How does a small protein grip a surface that is partly oily and partly charged? This site on a MarR family winged helix-turn-helix transcriptional regulator from Domibacillus mixes nonpolar patches and exposed backbone with arginines and lysines. A binder has to shed water here without stranding polar groups.

The target: MNSLPERFQLAFQVLKRGIASSHLELEEPVTGPQLYMLHFIEEKGKCKLTQLAERLDVKPSAITVMIDRLEKSGFVNRTRDDADRRAVWAEVTEDGRGVLQRAREKQNRKIETYLTKLTPEEAEQSVKLLEKMISGEW

The starting design, a 93-residue minibinder: SPFKIRIKTPNYEIEIGANGQVTSLTIDNPTDEEFVEQLIGLFEDVVKEGNKFIILKVIDAVEYNLPKSELEPVLDILKKSGDKELIEFFLVQ

Modelled complex:
């Protein structure tokens, strides 16, 4: 018989996987890190590649490869900084915002499929319990 | 980093960041093909070792870091293992 922590970890991995894998339902061949980068760049308006490397905790060379792929797909534009020509900025295109919007819709739909397995009372309570678990100081 | 997970098998070593992204591989600066090969190869090694919690973590990483067109080998590896529970888990999504 598995302990409560083990049961919790397995259940949480299943839920997280279902939500996180919603990008696989997109027609665009994007990955999770690519969508996360698009989200982060859009939130900032534009973003230096060094900021992305720090955010993802990856080498600058890895970010360059990832940005190259997004640019080839038409989801990101790259520009050089006027003041510092070594600095490279990334900005999300209209197509990039479109794929990000579709990804968010798929993610929300997946979350809804989990919540509709519960009664409205159970769904509300489950969310409240999760919020309680993450509240306060750790 | 305290938030990174390192997974080492006989043939591969990877590092997975807090957000699920692959932050390090055995081959540095891999081509697209080398990236896929290392991640799928690592998954095969982990399945052979049989630790289900590690297998589930690597399934998450593979699905997060690869496009859907590269995931066919994952199911093939699971079928070859004969672990019906893992196969069912993978297919439910």
């Amino acid at each position: 018989m598995n302990s409560l922590p083990e049961r919790f970890q397995l259940a949480f991995q299943v839920l997280k996987r279902g939500i996180a894998s919603s990008h696989l339902e997109l027609e665009e061949p994007v990955t999770g890190p690519q969508l996360y980068m698009l989200h982060f760049i859009e939130e900032k308006g534009k973003c230096k590649l060094t900021q992305l490397a720090e955010r993802l905790d990856v080498k600058p060379s890895a970010i360059t490869v990832m940005i190259d792929r997004l640019e080839k797909s038409g989801f990101v534009n790259r520009t050089r900084d006027d003041a510092d020509r070594r600095a490279v900025w990334a900005e999300v295109t209209e197509d990039g915002r479109g794929v990000l919007q579709r990804a968010r819709e798929k993610q929300n739909r997946k979350i809804e499929t989990y919540l509709t397995k519960l009664t409205p009372e159970e769904a509300e309570q489950s969310v409240k319990l999760l919020e309680k678990m993450i509240s306060g100081e750790w | 980093s305290p938030f990174k997970i390192r997974i080492k098998t006989p043939n591969y070593e990877i590092e997975i960041g807090a957000n699920g992204q692959v932050t390090s591989l055995t081959i540095d600066n891999p081509t697209d093909e080398e990236f896929v090969e290392q991640l799928i190869g690592l998954f095969e090694d982990v399945v052979k070792e049989g630790n289900k919690f590690i297998i589930l973590k690597v399934i998450d990483a593979v699905e997060y870091n690869l496009p859907k067109s590269e995931l066919e080998p994952v199911l093939d590896i699971l079928k070859k293992s004969g672990d019906k529970e893992l196969i069912e888990f993978f297919l439910v999504q």

Every structure and binding effect here is computed, not measured. Each round mutates the best design so far and is judged against it.

Q: In round 1, is the binder mutation Asp32Ser predicted to reduce affinity?

A: Yes, sharply. Asp32, in the binder's first helix, forms a salt bridge with target Arg69, and the serine variant has no reliable pose. This version of the binder seems to depend on that charge pair, and Asp32 stays.

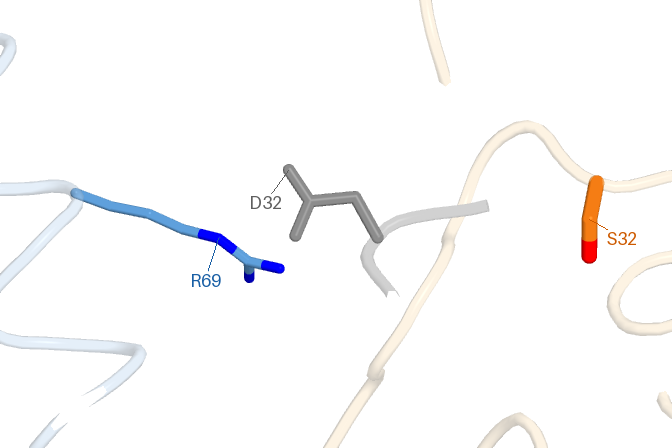
Asp32Ser overlaid on the earlier pose by target Arg69, with the old side chain gray, the new one orange and target residues blue. The close-ups each come from a single predicted structure, whose polar contacts are dashed; the text goes by what most predictions agree on, which may be fewer bonds.

Q: With Ser24Ile in round 2, would the modelled binder hold on more firmly?

A: Yes, more firmly, and Ile24 is kept. Neither side chain at this third-strand position steadily touches the target. Elsewhere, binder Asn29 and Asn65 gain packing on target Val65 and Pro33, and binder Pro30's backbone hydrogen-bonds to target Arg69. Isoleucine favors strands, so it may act by steadying the fold.

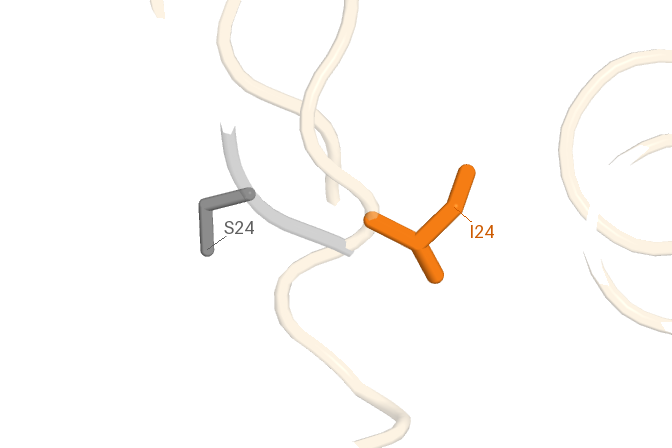
Ser24Ile in superimposed binders, with no target residue near enough to draw.

Q: Is round 3's Tyr64Phe plus Phe89Leu a predicted upgrade or downgrade?

A: A downgrade, so both are dropped. In the second helix, Phe64 still packs on target Gly32 and Pro33 but lacks the hydroxyl that bonded to Gly32's backbone. In the fourth, Leu89 loses the ring's packing on target Arg17. The recent Asn29 and Pro30 contacts also go, and either mutation could be responsible.

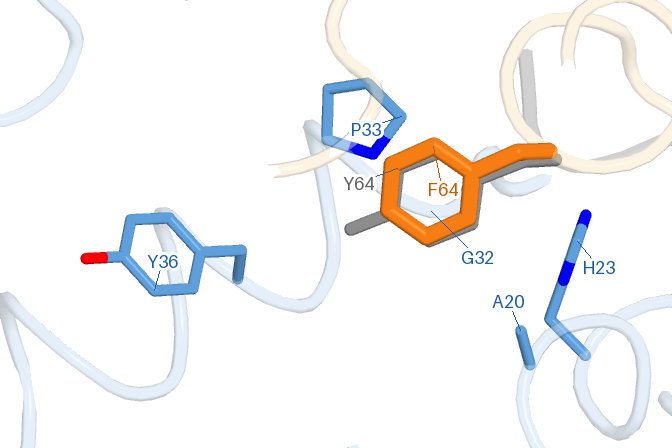
Tyr64Phe beside target Gly32, Pro33 and Tyr36.

Q: Does Thr23Val, in round 4, disrupt the modelled association?

A: Yes, severely, and Thr23 stays. This third-strand threonine only grazes target Val58, yet swapping its hydroxyl for a methyl leaves no trustworthy pose. So faint a contact doesn't explain the result.

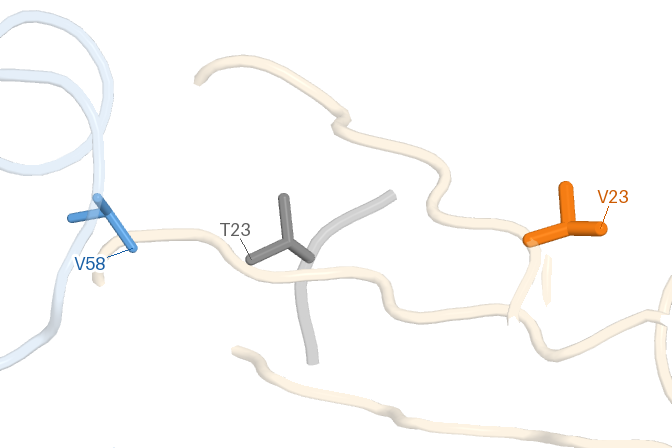
Thr23Val overlaid on the earlier pose near target Val58.

Q: Does round 5's Ala18Asp lower the computed affinity?

A: No, it leaves it about as is and isn't kept. This binder loop position makes no lasting target contact with either residue, so the added charge presumably sits in water.

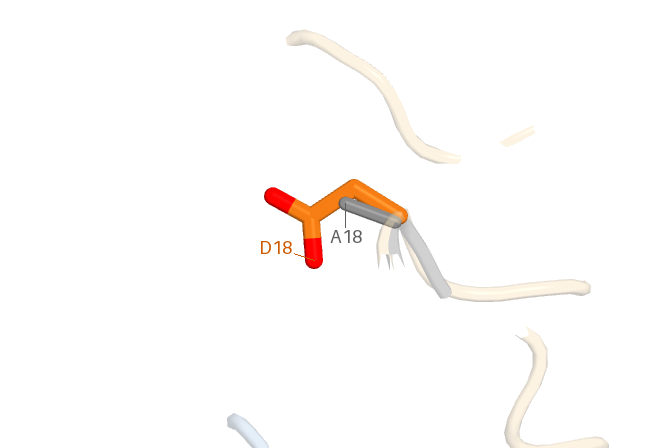
Ala18Asp, with no target residue within drawing range.

Q: Given Asn19Tyr and Ile27Lys in round 6, would the predicted grip tighten?

A: No, it is about as firm as before, and neither is adopted. Asn19 only brushes target Tyr36 and Leu56, while the larger tyrosine packs on Tyr36 and Arg55. Position 27, also in a loop, has no steady contact either way. Binder Asn29 loses its packing on target Val65, perhaps offsetting the gain.

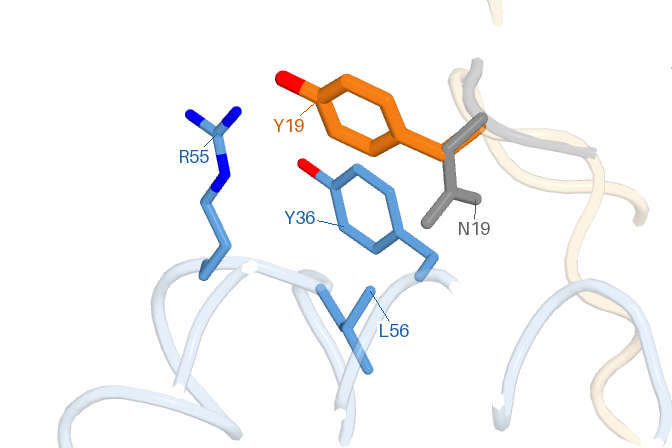
Asn19Tyr with target Tyr36, Arg55 and Leu56.

Q: Round 7 tries Asp32Ser on the Ile24 design: a computed upgrade or downgrade?

A: A steep downgrade, so it is discarded. The salt bridge to target Arg69 is removed and again no dependable pose emerges. Ile24 apparently cannot compensate.

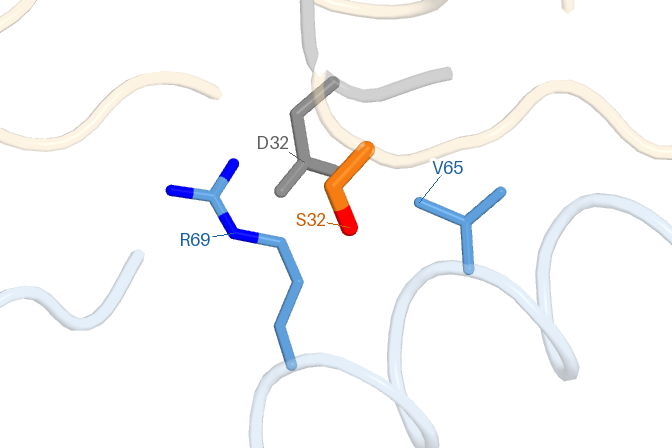
Asp32Ser near target Val65 and Arg69.

Q: Are Ser1Gly, Leu66Met and Phe89His, in round 8, predicted to disrupt association?

A: No, it is essentially unaffected, and none is kept. Gly1 loses a backbone hydrogen bond to target Asp57, and Met66 skims the target as lightly as leucine did. His89 preserves both the packing and the backbone bond with target Arg17, suggesting that another flat ring can serve there.

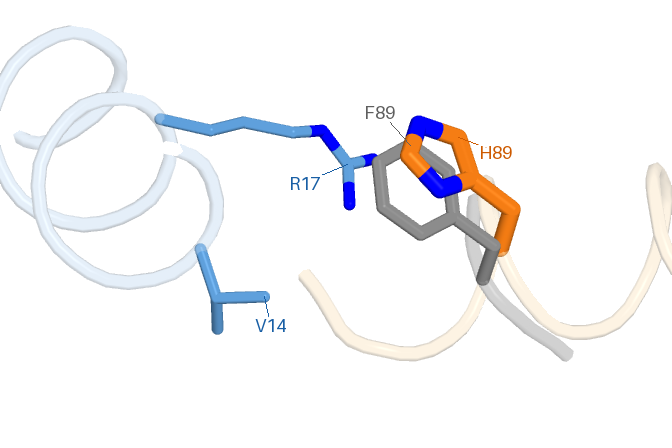
Phe89His beside target Val14 and Arg17.

Q: In round 9, do Asn29His and Tyr64His reduce predicted affinity?

A: Yes, drastically, and both are rejected. The binder's loop residue Asn29 had hydrogen-bonded to target Ser61 and packed on Val65, while its Tyr64 lay against target Gly32 and Pro33. With two contact points altered and no credible pose, the blame can't be divided.

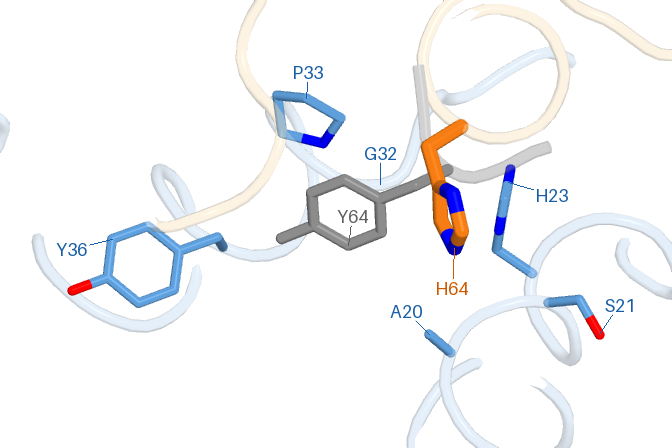
Tyr64His among target Ala20, Gly32, Pro33 and Tyr36.

Q: Would Asn19Tyr, Gln21Met and Phe53Asp give a firmer modelled hold in round 10?

A: Yes, and all three carry forward. Tyr19 packs on target Tyr36, Arg55 and Leu56. On the third strand, Met21 keeps glutamine's contact with target Pro33 and adds Met66, a natural partner for a flexible, oily chain. Asp53 gives up a faint touch on target Gln13. Elsewhere, binder Gln93 gains a hydrogen bond to target Ser21, while binder Asp28 loses its salt bridge to target Lys59. Better nonpolar coverage may explain the gain, though no mutation is isolated.

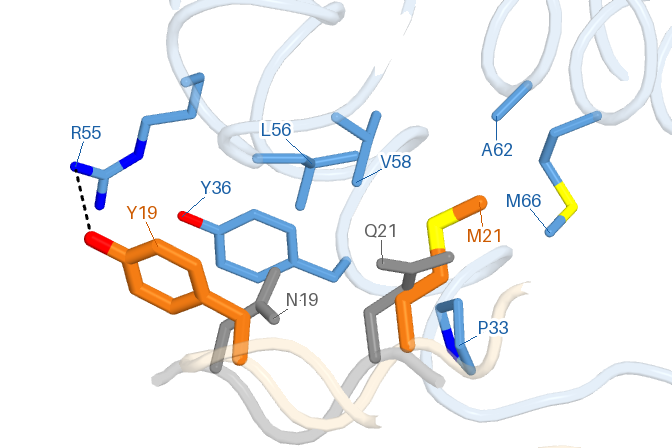
Gln21Met and Asn19Tyr with target Pro33, Tyr36, Arg55, Leu56 and Met66.

Q: Is Asp60Asn, in round 11, an upgrade or a downgrade for predicted binding?

A: Neither; it is a sideways move and isn't kept. The second helix's salt bridge to target Arg17 becomes simple packing. That charge pair seems dispensable, perhaps because water competes for both partners.

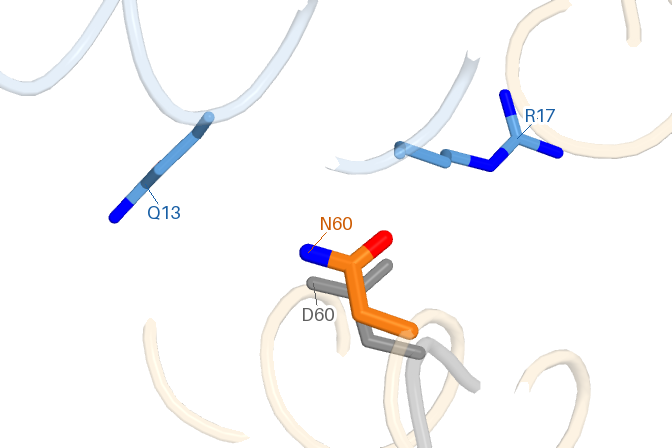
Asp60Asn near target Gln13 and Arg17.

Q: Do round 12's Asp60Pro and Tyr64His disrupt the computed association?

A: No, it barely changes, and the best design so far stands. Pro60 also trades the salt bridge for packing on target Arg17. His64 loses the packing on target Ala20 and the side-chain bond to Gly32, but keeps its backbone bond to Gly32 and lies on Gly32 and Pro33. Histidine is tolerated here, which casts some suspicion on Asn29His in round 9, although that background differed.

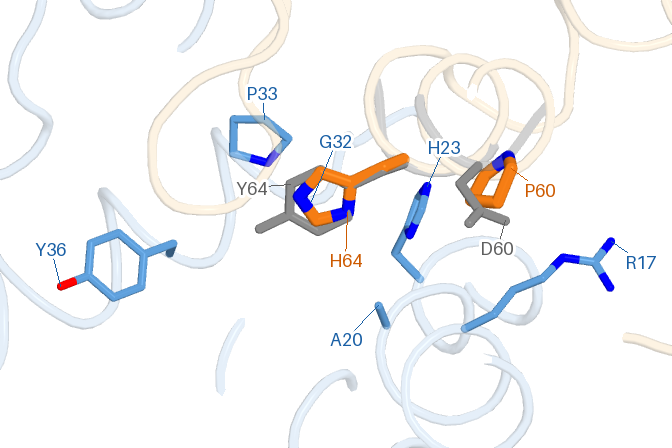
Tyr64His and Asp60Pro with target Arg17, Ala20, Gly32 and Pro33.

Q: In round 13, do Lys4Arg and Lys68Trp reduce the modelled affinity?

A: Yes, they reduce it, and both are dropped. In its loop, Arg4 retains lysine's salt bridge to target Asp57 but loses the packing and the bond to that residue's backbone. Trp68, in the third helix, still packs on target Leu24 and adds hydrogen bonds to the backbone of Leu26 and Glu27. Binder Asn65 leaves target Pro33. The losses may outweigh the new bonds.

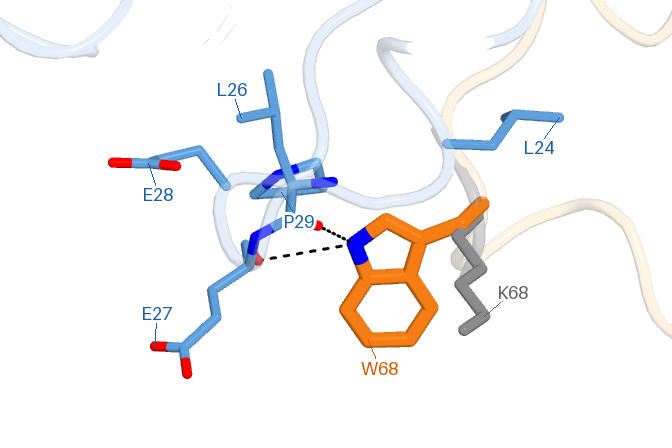
Lys68Trp beside target Leu24, Leu26 and Glu27.

Q: With Tyr19Phe, Phe35Tyr and Tyr64Leu in round 14, would the predicted hold be firmer?

A: No, less firm, so none survives. Phe19 keeps tyrosine's contacts, and Tyr35, in the first helix, packs more closely on target Arg69. Leu64 loses the packing on target Ala20 and the side-chain bond to Gly32. His64 lost those harmlessly, so if position 64 is responsible, the missing ring may be why.

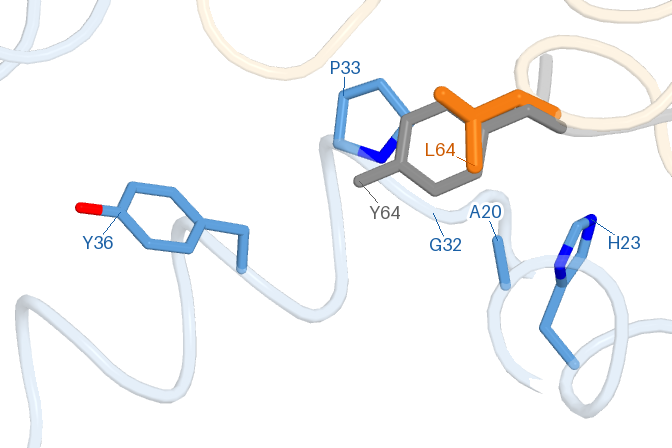
Tyr64Leu near target Ala20, Gly32 and Pro33.

Q: Is round 15's Pro67Tyr with Val92Asn a modelled upgrade or downgrade?

A: An upgrade, and both are kept. The binder's loop residue Pro67 reached only target Pro29. Tyrosine spreads across Pro29, Val30, Thr31 and Gln34 and hydrogen-bonds to Gln34, suiting a partly polar patch. Asn92 merely preserves a backbone bond to target Arg17, so Tyr67 is the likelier, though unproven, cause.

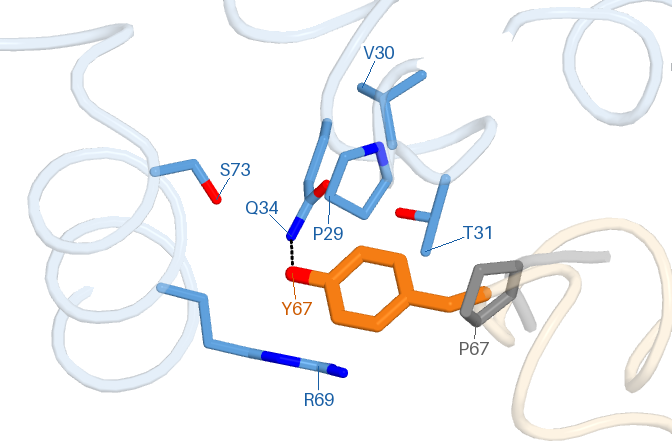
Pro67Tyr with target Pro29, Val30, Thr31 and Gln34.

Q: Are Asp32Ser and Glu63Lys, in round 16, predicted to disrupt association?

A: No, association is promoted, and both carry forward. Ser32 replaces the salt bridge to target Arg69 with a hydrogen bond. In the second helix, Lys63 keeps its contacts with target His23 and Leu24 but turns a salt bridge with Arg17 into a pairing of like charges. Neither change looks helpful locally.

The wider interface shifts, however. Binder Met21, Thr23 and Phe35 gain packing on target Ile63, Ala62 and Val65 respectively, while some packing on target Arg55 and Leu24 is lost. This reseating, or the contacts added since round 7, may be why serine is now tolerated.

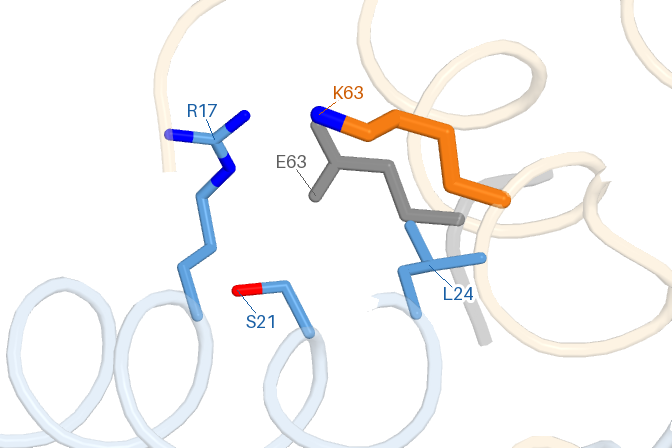
Glu63Lys beside target Arg17, Ser21 and Leu24.

Q: Do Tyr19Asn and Thr23Asp lower the predicted affinity in round 17?

A: No, they leave it roughly as is, and neither is kept. Asn19 exchanges packing on target Tyr36 and Leu56 for a bond to Leu56's backbone. Asp23 moves from target Ala62 to Val58 and Lys59, bonding to the lysine's backbone. Binder Met21 shifts from target Ala62 and Ile63 toward Tyr36 and Leu56, and the trades appear to cancel.

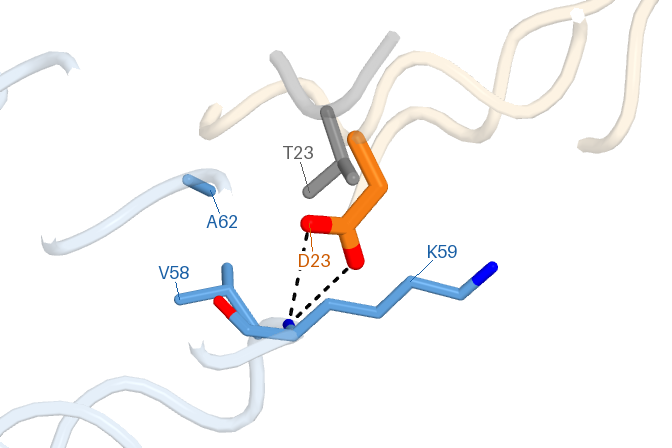
Thr23Asp near target Val58, Lys59 and Ala62.

The best design overall comes from round 16 and carries Asn19Tyr, Gln21Met, Ser24Ile, Asp32Ser, Phe53Asp, Glu63Lys, Pro67Tyr and Val92Asn. It is predicted to bind far better than the start, with a confidently modelled interface.

Its sequence: SPFKIRIKTPNYEIEIGAYGMVTILTIDNPTSEEFVEQLIGLFEDVVKEGNKDIILKVIDAVKYNLYKSELEPVLDILKKSGDKELIEFFLNQ

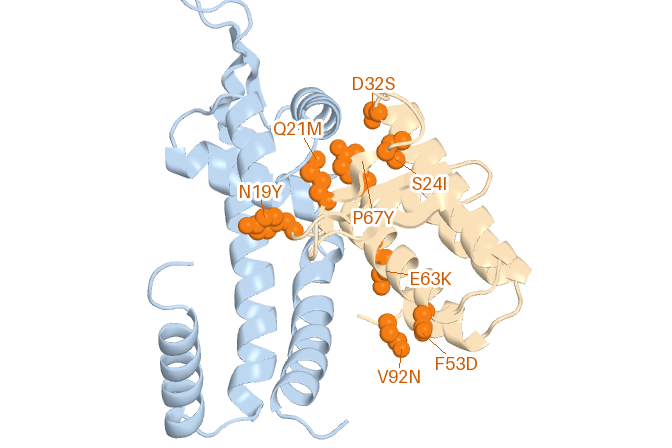
The final complex, with the target pale blue, the binder pale orange and side chains changed from the start as orange spheres.

For this target, the predictions favor broad packing with a few well-placed hydrogen bonds. That means a flexible nonpolar side chain at binder position 21 for target Pro33, Val58, Ala62, Ile63 and Met66, and tyrosine at 67 for the stretch from target Pro29 to Gln34. Rings suit binder 64, over target Gly32 and Pro33, and binder 89, against target Arg17. Tyr19 covers target Tyr36 and Leu56 but appears replaceable, while Ile24 seems to help indirectly.

Charge pairs depend on context. Those with target Arg17 look expendable, but the predictions favor keeping binder Lys4 by target Asp57 and an acidic partner for target Arg69, which binder Glu70 supplies in the final design. They argue against valine at binder 23 and against removing Asp32 from a less developed interface. Leucine at 64 or 89, histidine at 29, and Arg4 with Trp68 also warrant caution, though each was tried only in combination.